# A helical minibinder against a polyketide cyclase

This site on a polyketide cyclase poses a problem of mixed chemistry. A helical stretch of tryptophan, leucine, proline and valine runs straight into a cluster of arginines, so a small binder meets a greasy surface and a charged one within a few turns. All structures and binding outcomes here are computed predictions, not measurements.

Target sequence: MPQIAHFDLVSHWRLDAPVARVWRAITETEHWPRWWPGVVGVTRLNHGDESGVGRVQQITFRTGLGYRLHLVLEVTEVRREERLRAKAAGTLAGEGIWLMKQAAPDAGGHTDVTFVWRVTLPPGVLRWLAPVLGPVFRWNHRRVMRAGRMGLIQYLALMGG

Starting binder sequence: MSPEEMKKKRAQYLLMFPIYAQVLKDEAEAGDDDDEDLKAEMKEAREILEKFFEKNRDFIYDVLFN

A model of the two together, with the target as the first chain:
Amino acid sequence: MPQIAHFDLVSHWRLDAPVARVWRAITETEHWPRWWPGVVGVTRLNHGDESGVGRVQQITFRTGLGYRLHLVLEVTEVRREERLRAKAAGTLAGEGIWLMKQAAPDAGGHTDVTFVWRVTLPPGVLRWLAPVLGPVFRWNHRRVMRAGRMGLIQYLALMGG
Amino acid sequence: MSPEEMKKKRAQYLLMFPIYAQVLKDEAEAGDDDDEDLKAEMKEAREILEKFFEKNRDFIYDVLFN
Repeated sequence: MPQIAHFDLVSHWRLDAPVARVWRAITETEHWPRWWPGVVGVTRLNHGDESGVGRVQQITFRTGLGYRLHLVLEVTEVRREERLRAKAAGTLAGEGIWLMKQAAPDAGGHTDVTFVWRVTLPPGVLRWLAPVLGPVFRWNHRRVMRAGRMGLIQYLALMGG
Repeated sequence: MSPEEMKKKRAQYLLMFPIYAQVLKDEAEAGDDDDEDLKAEMKEAREILEKFFEKNRDFIYDVLFN
């Protein structure tokens, strides 16, 4: 019986910027290649409604594995400056959830971001990586998220200056 | 072992070698300022790949030369 690999991966970013600026950087996905190393390109396929729900875009990542990941993301929930949820299809399937909260001004005013990546890998992908899948997949995801955090920190500093 | 199984195993190893090379490069380039969770996951990925290659060394030889 084919084995479906299930991953639930959580990343935490602390960003010295107002939540409105962080929200803009994360939701304007066409600009991700400017700050997120490894994001090769973003193509919008559908605009969605006025809130952004139903927006569909294809994002291509260059991974540390020498492969490109092609993901189609459809926005399913938008709560301005709090939560962005999108379902993912393509090389893998699942959902990504961005959560953000700005600290009170007397606590520094930074923005805490949590990204939840909840995905399954289809059996074909599992076959190629089966003996080593878990640690290699987690390693690559962590690399991608570290690069994103570092890039966004720089992007926000430049945009704020 | 069938010819189809040998072909799958050979393809699997060819796909894993570049991954191993990248994990080794990341580990060599890691510094004191890198996240400890990332360093631990680099080590875990390296170790599981090394165990896989060692476990299958004799099989790879047989597949390639017989």

The 66-residue binder lays two helices against the site. Its Leu15, Met16, Ile19, Ile48, Leu49 and Phe52 cover the nonpolar end, while Gln22, Val23, Asp26 and Ala45 gather around the target's Trp139. The binder's Asp26, Asp34, Glu41 and Glu44 pair with the arginines. Each trial edits the best design so far, the parent, and is judged against it.

## The central tryptophan and its flanks

Trial 1 alters the binder by Q22F and D26E, and its predicted grip stays about as it was. Gln22 touches the target's Trp139, and the larger Phe22 also reaches target Gly64, Leu65, Val136 and Asn140. Glu26 keeps the aspartate's hydrogen bond to Trp139 and salt bridge to Arg143. The pose shifts, however, and binder Ile19 leaves target Leu65 and Val136, so the new packing may simply replace old. Neither edit is kept.

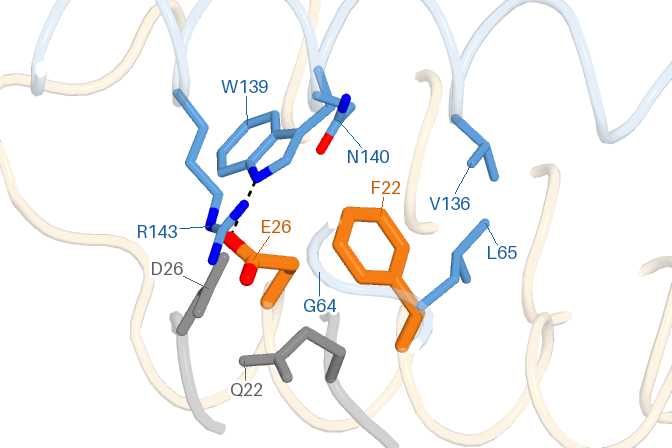
Q22F and D26E, with old side chains gray and new ones orange, beside target Leu65, Trp139, Arg143 and their neighbours in blue. Dashes in these pictures mark polar contacts in a single prediction; some don't hold up in repeat predictions, and the text doesn't count them.

Trial 2 evaluates E41L, which hurts predicted binding. Glu41, on the second helix, lies against the target's Arg142 and forms a salt bridge with it. The variant cannot be placed reliably, so its contacts are unknown, but leucine cannot pair with a guanidinium group, and the missing charge is a likely cause. Glu41 stays.

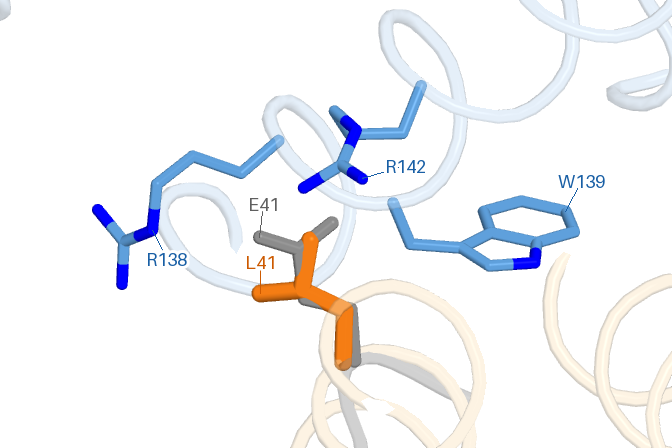
E41L beside target Arg138, Trp139 and Arg142.

In trial 3, the call for L15I with E41F is that predicted binding is sharply down. In the parent, Leu15 rests on target Tyr67 and Trp128, and Glu41 pairs with Arg142. No dependable structure emerges for the variant. Phenylalanine removes the acid, while isoleucine puts a branch next to the first helix's backbone, and the two effects cannot be separated. Both edits are dropped.

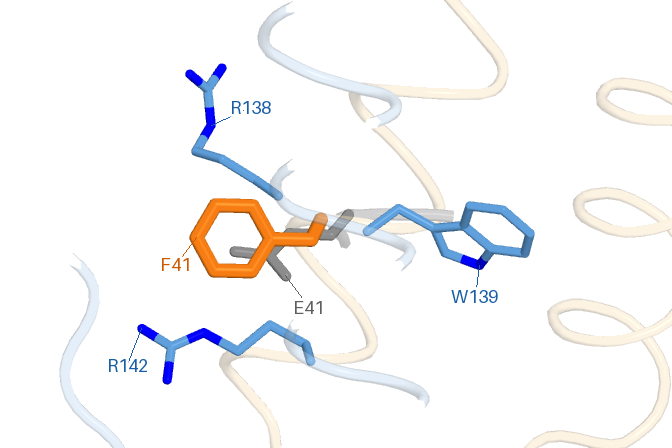
E41F with target Arg138, Trp139 and Arg142.

With L49M, in trial 4, binding would probably be compromised. Leu49 sits on the second helix against the target's Val132 and Val136. Methionine is also nonpolar, but longer and more flexible, and may fit those valines less snugly. That is conjecture, since the variant's placement is uncertain. The parent keeps leucine.

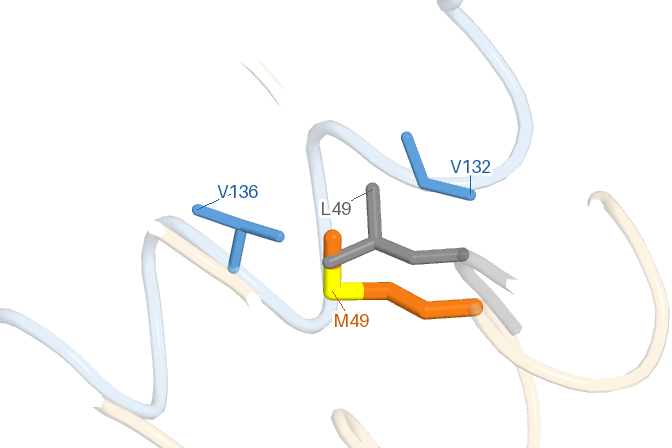
L49M next to target Val132 and Val136.

In trial 5, E41D greatly helps predicted binding. Where glutamate pairs only with the target's Arg142, Asp41 packs against both Arg138 and Arg142 and forms salt bridges with them. Being a methylene shorter seems to put the same charge where the arginines can share it. Binder Asp37 also meets Arg142 and Ile19 reaches target Trp128, although Asp26 loses its packing against Trp139. This design becomes the parent.

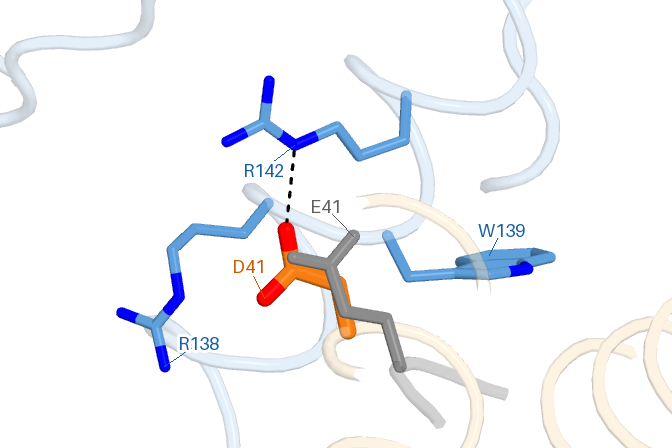
E41D alongside target Arg138, Trp139 and Arg142.

## The nonpolar face and its borders

Trial 6 introduces K8Q, leaving the modelled grip much as it was. Position 8 lies early in the binder's first helix, where neither lysine nor glutamine makes a lasting contact with the target. Removing the charge therefore breaks no evident pairing, and the parent stands.

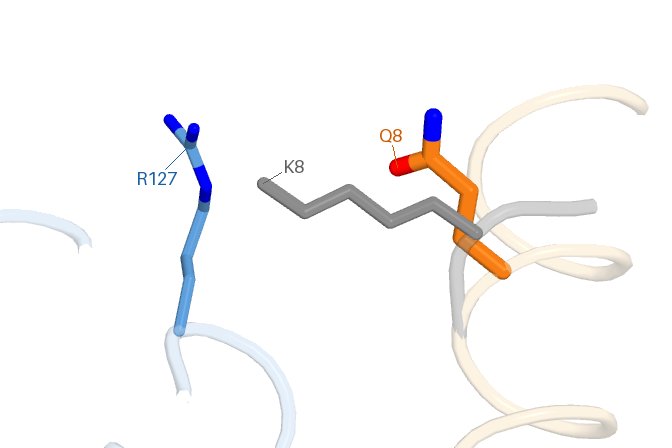
K8Q with target Arg127.

Trial 7 tests M42K with I48L, which badly hurts predicted binding. On the parent's second helix, Met42 touches target Trp139, and Ile48 covers target Val132 and Pro135. The variant has no trustworthy pose. Putting a charge in methionine's nonpolar place could be costly, but leucine also changes the shape presented to the proline, so neither takes the blame alone. The pair is discarded.

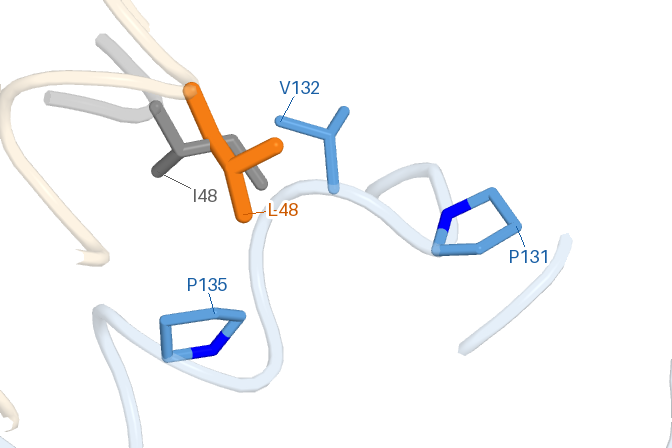
I48L near target Pro131, Val132 and Pro135.

For V23A, in trial 8, the prediction is that binding is far down. Val23, on the first helix, presses against the target's Trp139, and alanine still touches it. Binder Ile19, though, loses both Trp128 and Trp139, and Leu15 moves from target Trp128 to Leu129. Valine's methyl groups probably fill space beside the indole that alanine leaves open, even while remaining in contact. Val23 stays.

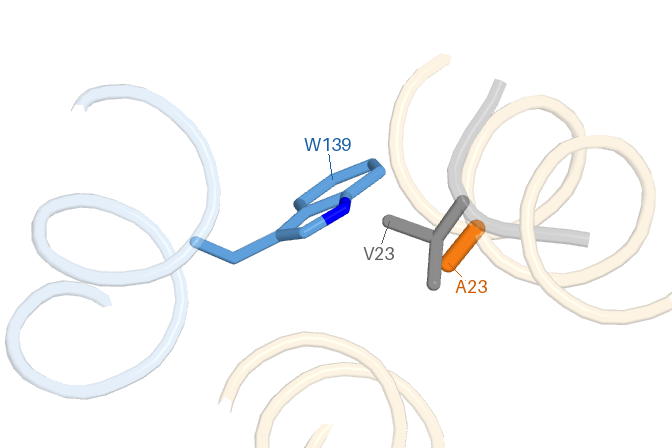
V23A beside target Trp139.

With M16L and L38V, in trial 9, binding would probably be little changed. Leu16 meets the target's Leu129 and Val132 just as methionine does. On the second helix, the shorter Val38 keeps leucine's contact with target Arg142 but no longer reaches Arg146, which gains a hydrogen bond from the backbone of binder Glu29. These look like even exchanges, and neither edit goes forward.

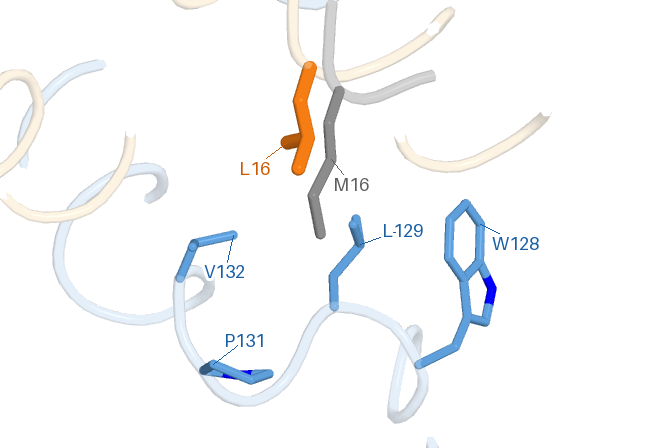
M16L among target Trp128, Leu129, Pro131 and Val132.

In trial 10, D26E alone is predicted to be binding-neutral. Both acids form a salt bridge from the first helix to the target's Arg143. Aspartate hydrogen-bonds to Trp139, whereas glutamate lies against it instead. The flexible arginine seems able to accommodate either length, and the parent retains Asp26.

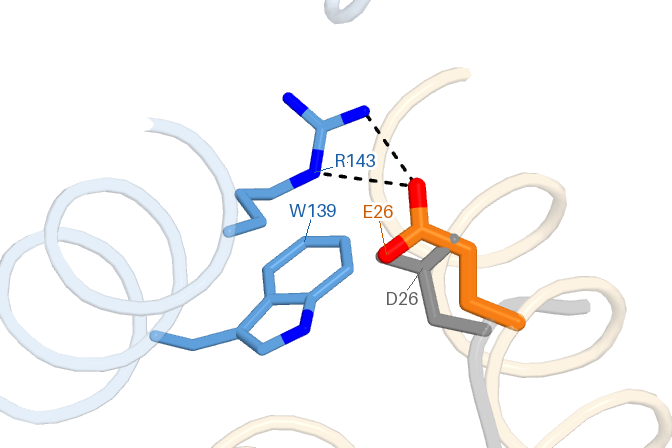
D26E with target Trp139 and Arg143.

Trial 11 changes the binder by Q22D and I48W, and its predicted grip is greatly loosened. The parent's Gln22 lies against target Trp139 and Arg143, and its Ile48 against Val132 and Pro135. The new contacts cannot be established. Tryptophan may be too bulky opposite the proline, and aspartate is shorter than glutamine and a poorer helix former, so either could contribute. Both are set aside.

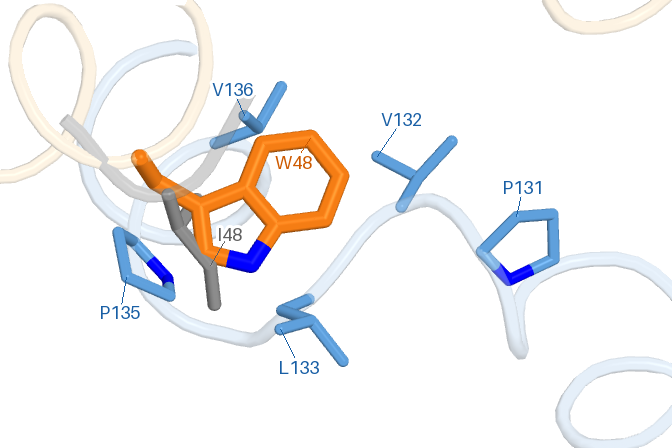
I48W with target Pro131, Val132, Leu133, Pro135 and Val136.

## Along the second helix

Trial 12 evaluates L38I, which neither helps nor hurts predicted binding. Leu38 touches the target's Arg142 and Arg146, and isoleucine, like valine, keeps only Arg142. Contacts with the distant target Trp128 also shift, from binder Leu15 and Ile19 to Met1 and Lys9. Nonpolar contact with Arg146 appears dispensable, and the parent is unchanged.

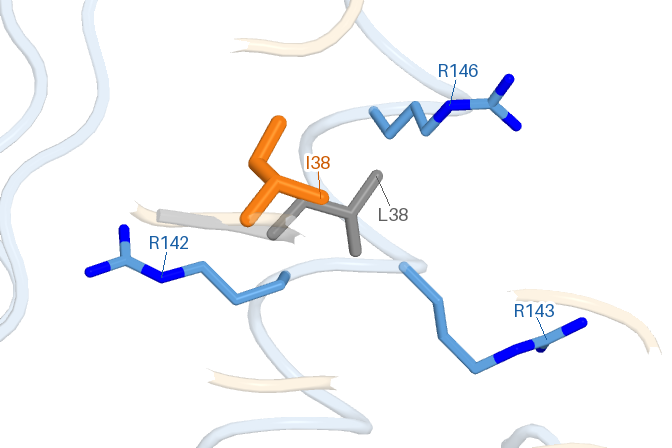
L38I beside target Arg142, Arg143 and Arg146.

The call for I48A, in trial 13, is that predicted binding is up. Isoleucine spans the target's Val132 and Pro135, while alanine touches only the proline. On the first helix, Met1 and Lys9 take over from Leu15 and Ile19 at target Trp128, and Glu5 gains a salt bridge to target Arg127. A small, helix-favoring residue may let the binder settle more comfortably over Pro135. The exchange at Trp128 is unlikely to be the whole explanation, since L38I produces it too. Ala48 is carried forward.

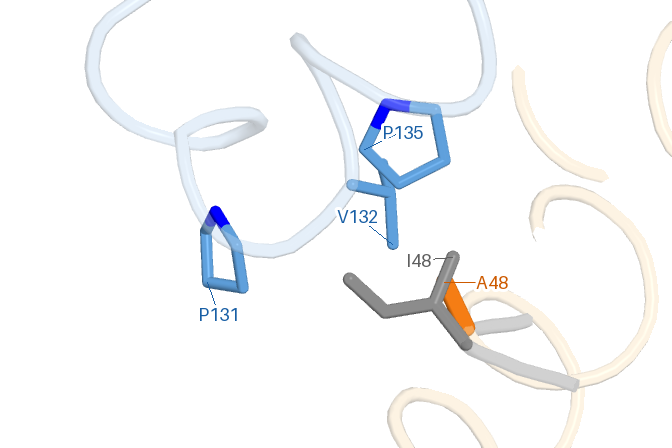
I48A opposite target Pro131, Val132 and Pro135.

With L38F and D41I, in trial 14, binding would probably be weakened. Phe38 adds target Arg143 to leucine's contacts, and Ile41 lies against target Arg138, Trp139 and Arg142, but aspartate's salt bridges are gone. Binder Asp35 picks up a bridge to Arg142, while Glu5 loses its bridge to Arg127. The result fits a need for an acid at position 41, though the phenylalanine's share is unknown. Neither edit is kept.

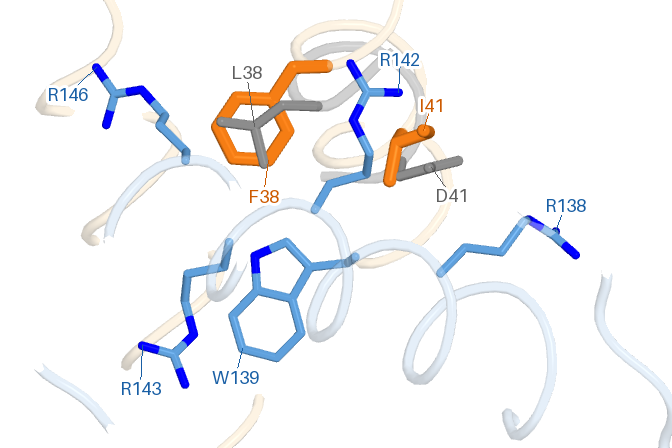
D41I and L38F with target Arg138, Trp139, Arg142, Arg143 and Arg146.

In trial 15, L38D is computed to be about neutral for binding. Leucine only leans on the target's Arg142 and Arg146, whereas aspartate forms salt bridges with both. Around it, Arg146 trades binder Asp34 for Asp26, and Asp41 loses its packing against target Arg138. In such an acidic neighbourhood, another carboxylate may mostly redistribute the same partners. Leu38 remains.

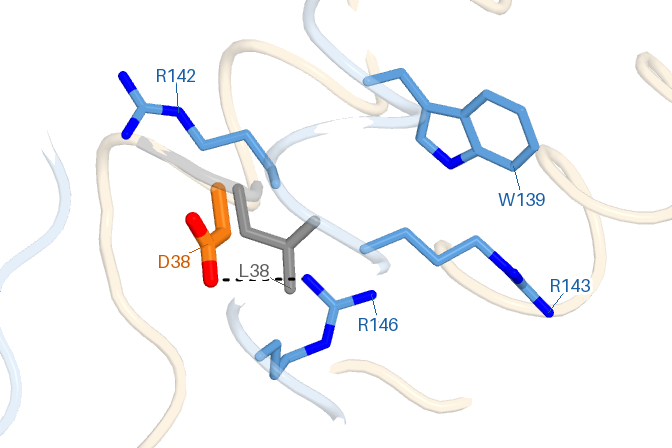
L38D among target Trp139, Arg142, Arg143 and Arg146.

## The first helix and the two tryptophans

Trial 16 makes V23A in the parent that now carries Ala48, and the modelled grip is much loosened. Alanine, like valine, touches the target's Trp139, but binder Glu5 loses its salt bridge to Arg127 and Gln12 its hydrogen bond to the Trp128 backbone. These distant changes differ from those in trial 8, which points to the lost bulk beside Trp139 as the common cause. Valine is retained.

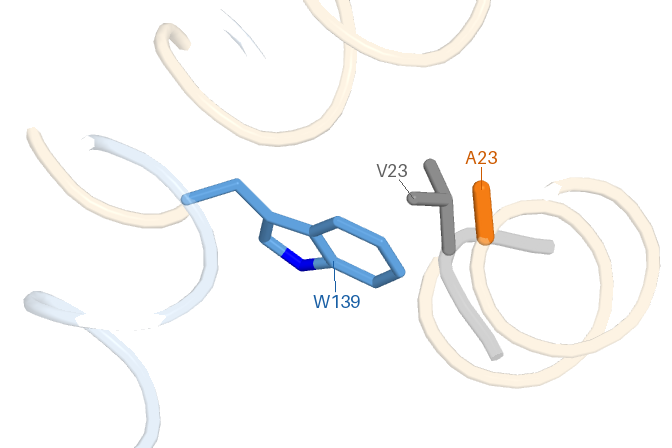
V23A against target Trp139.

Trial 17 examines K8R, which makes no real difference to predicted binding. Lys8 only grazes the target's Trp128 in this parent, and arginine does the same. A guanidinium group can stack on an indole, but this position seems too peripheral to profit. The edit is not kept.

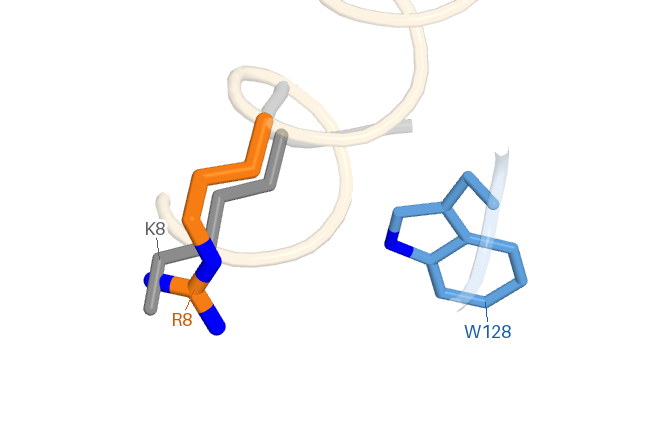
K8R near target Trp128.

For Y13A with D26E, in trial 18, the prediction is that binding is up. Ala13 touches the target's Trp128, as tyrosine does, and Glu26 preserves aspartate's packing, its hydrogen bond to Trp139 and its salt bridge to Arg143. Binder Phe52 now reaches Trp128, Gln12 hydrogen-bonds to that residue's side chain instead of its backbone, and Ala45 meets target Val136. Removing the tyrosine ring may give Trp128 room between the helices. That would fit the neutral result for D26E alone, but that trial uses a different parent, so the credit stays with the pair. Both are carried forward.

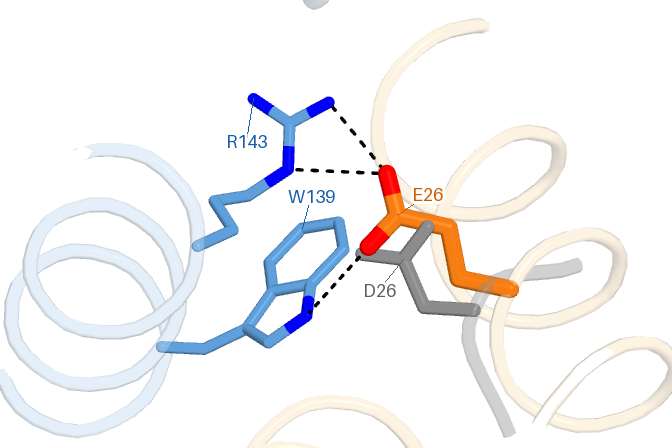
D26E beside target Trp139 and Arg143.

With K9L, in trial 19, binding would probably be impaired. Lysine and leucine both lie against the target's Trp128, but binder Gln12 loses its hydrogen bond to that residue. Lysine's slender chain may suit the indole better than a branched leucine, which could nudge the ring out of position. Lys9 stays.

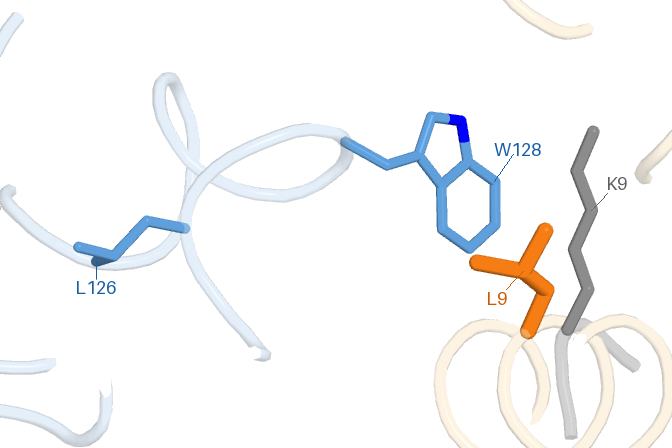
K9L with target Leu126 and Trp128.

## The whole interface

The best design comes from trial 18. It carries Y13A, D26E, E41D and I48A, has a confidently modelled interface, and is predicted to bind far better than the start.

Final binder sequence: MSPEEMKKKRAQALLMFPIYAQVLKEEAEAGDDDDEDLKADMKEAREALEKFFEKNRDFIYDVLFN

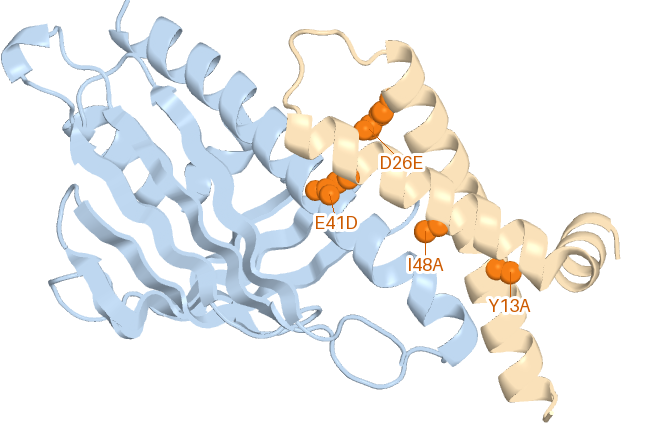
The final complex, with the target pale blue, the binder pale orange and the side chains that differ from the start as orange spheres.

At the charged end, the predictions favor a well-placed acid over simply more acids. Binder position 41 does best as aspartate, facing target Arg138 and Arg142, and every variant with a hydrophobic residue there fares worse. Binder Asp34 and Glu44 pair with Arg146 and Arg138, though neither is varied. Position 26 reaches Arg143 with either acid, and position 38 accepts aliphatic residues or aspartate.

In the centre, the predictions favor close nonpolar packing around target Trp139, notably from binder Val23, which should not be trimmed to alanine. Ile19, Gln22, Met42 and Ala45 complete that part of the binder's face. Over target Val132, Pro135 and Val136, they favor a small alanine at 48 and leucine over methionine at 49. Leucine or tryptophan at 48, lysine at 42 and aspartate at 22 deserve caution, although each appears only in a paired edit.

Around target Trp128, the favored arrangement has Lys9 rather than leucine, a hydrogen-bonding Gln12, a small Ala13 (tested only alongside Glu26), and Phe52, Asn56 and Phe59 from the second helix. Overall, the predictions favor a binder that encloses both tryptophans, leaves room for Pro135 and sets a short acid beside Arg138 and Arg142.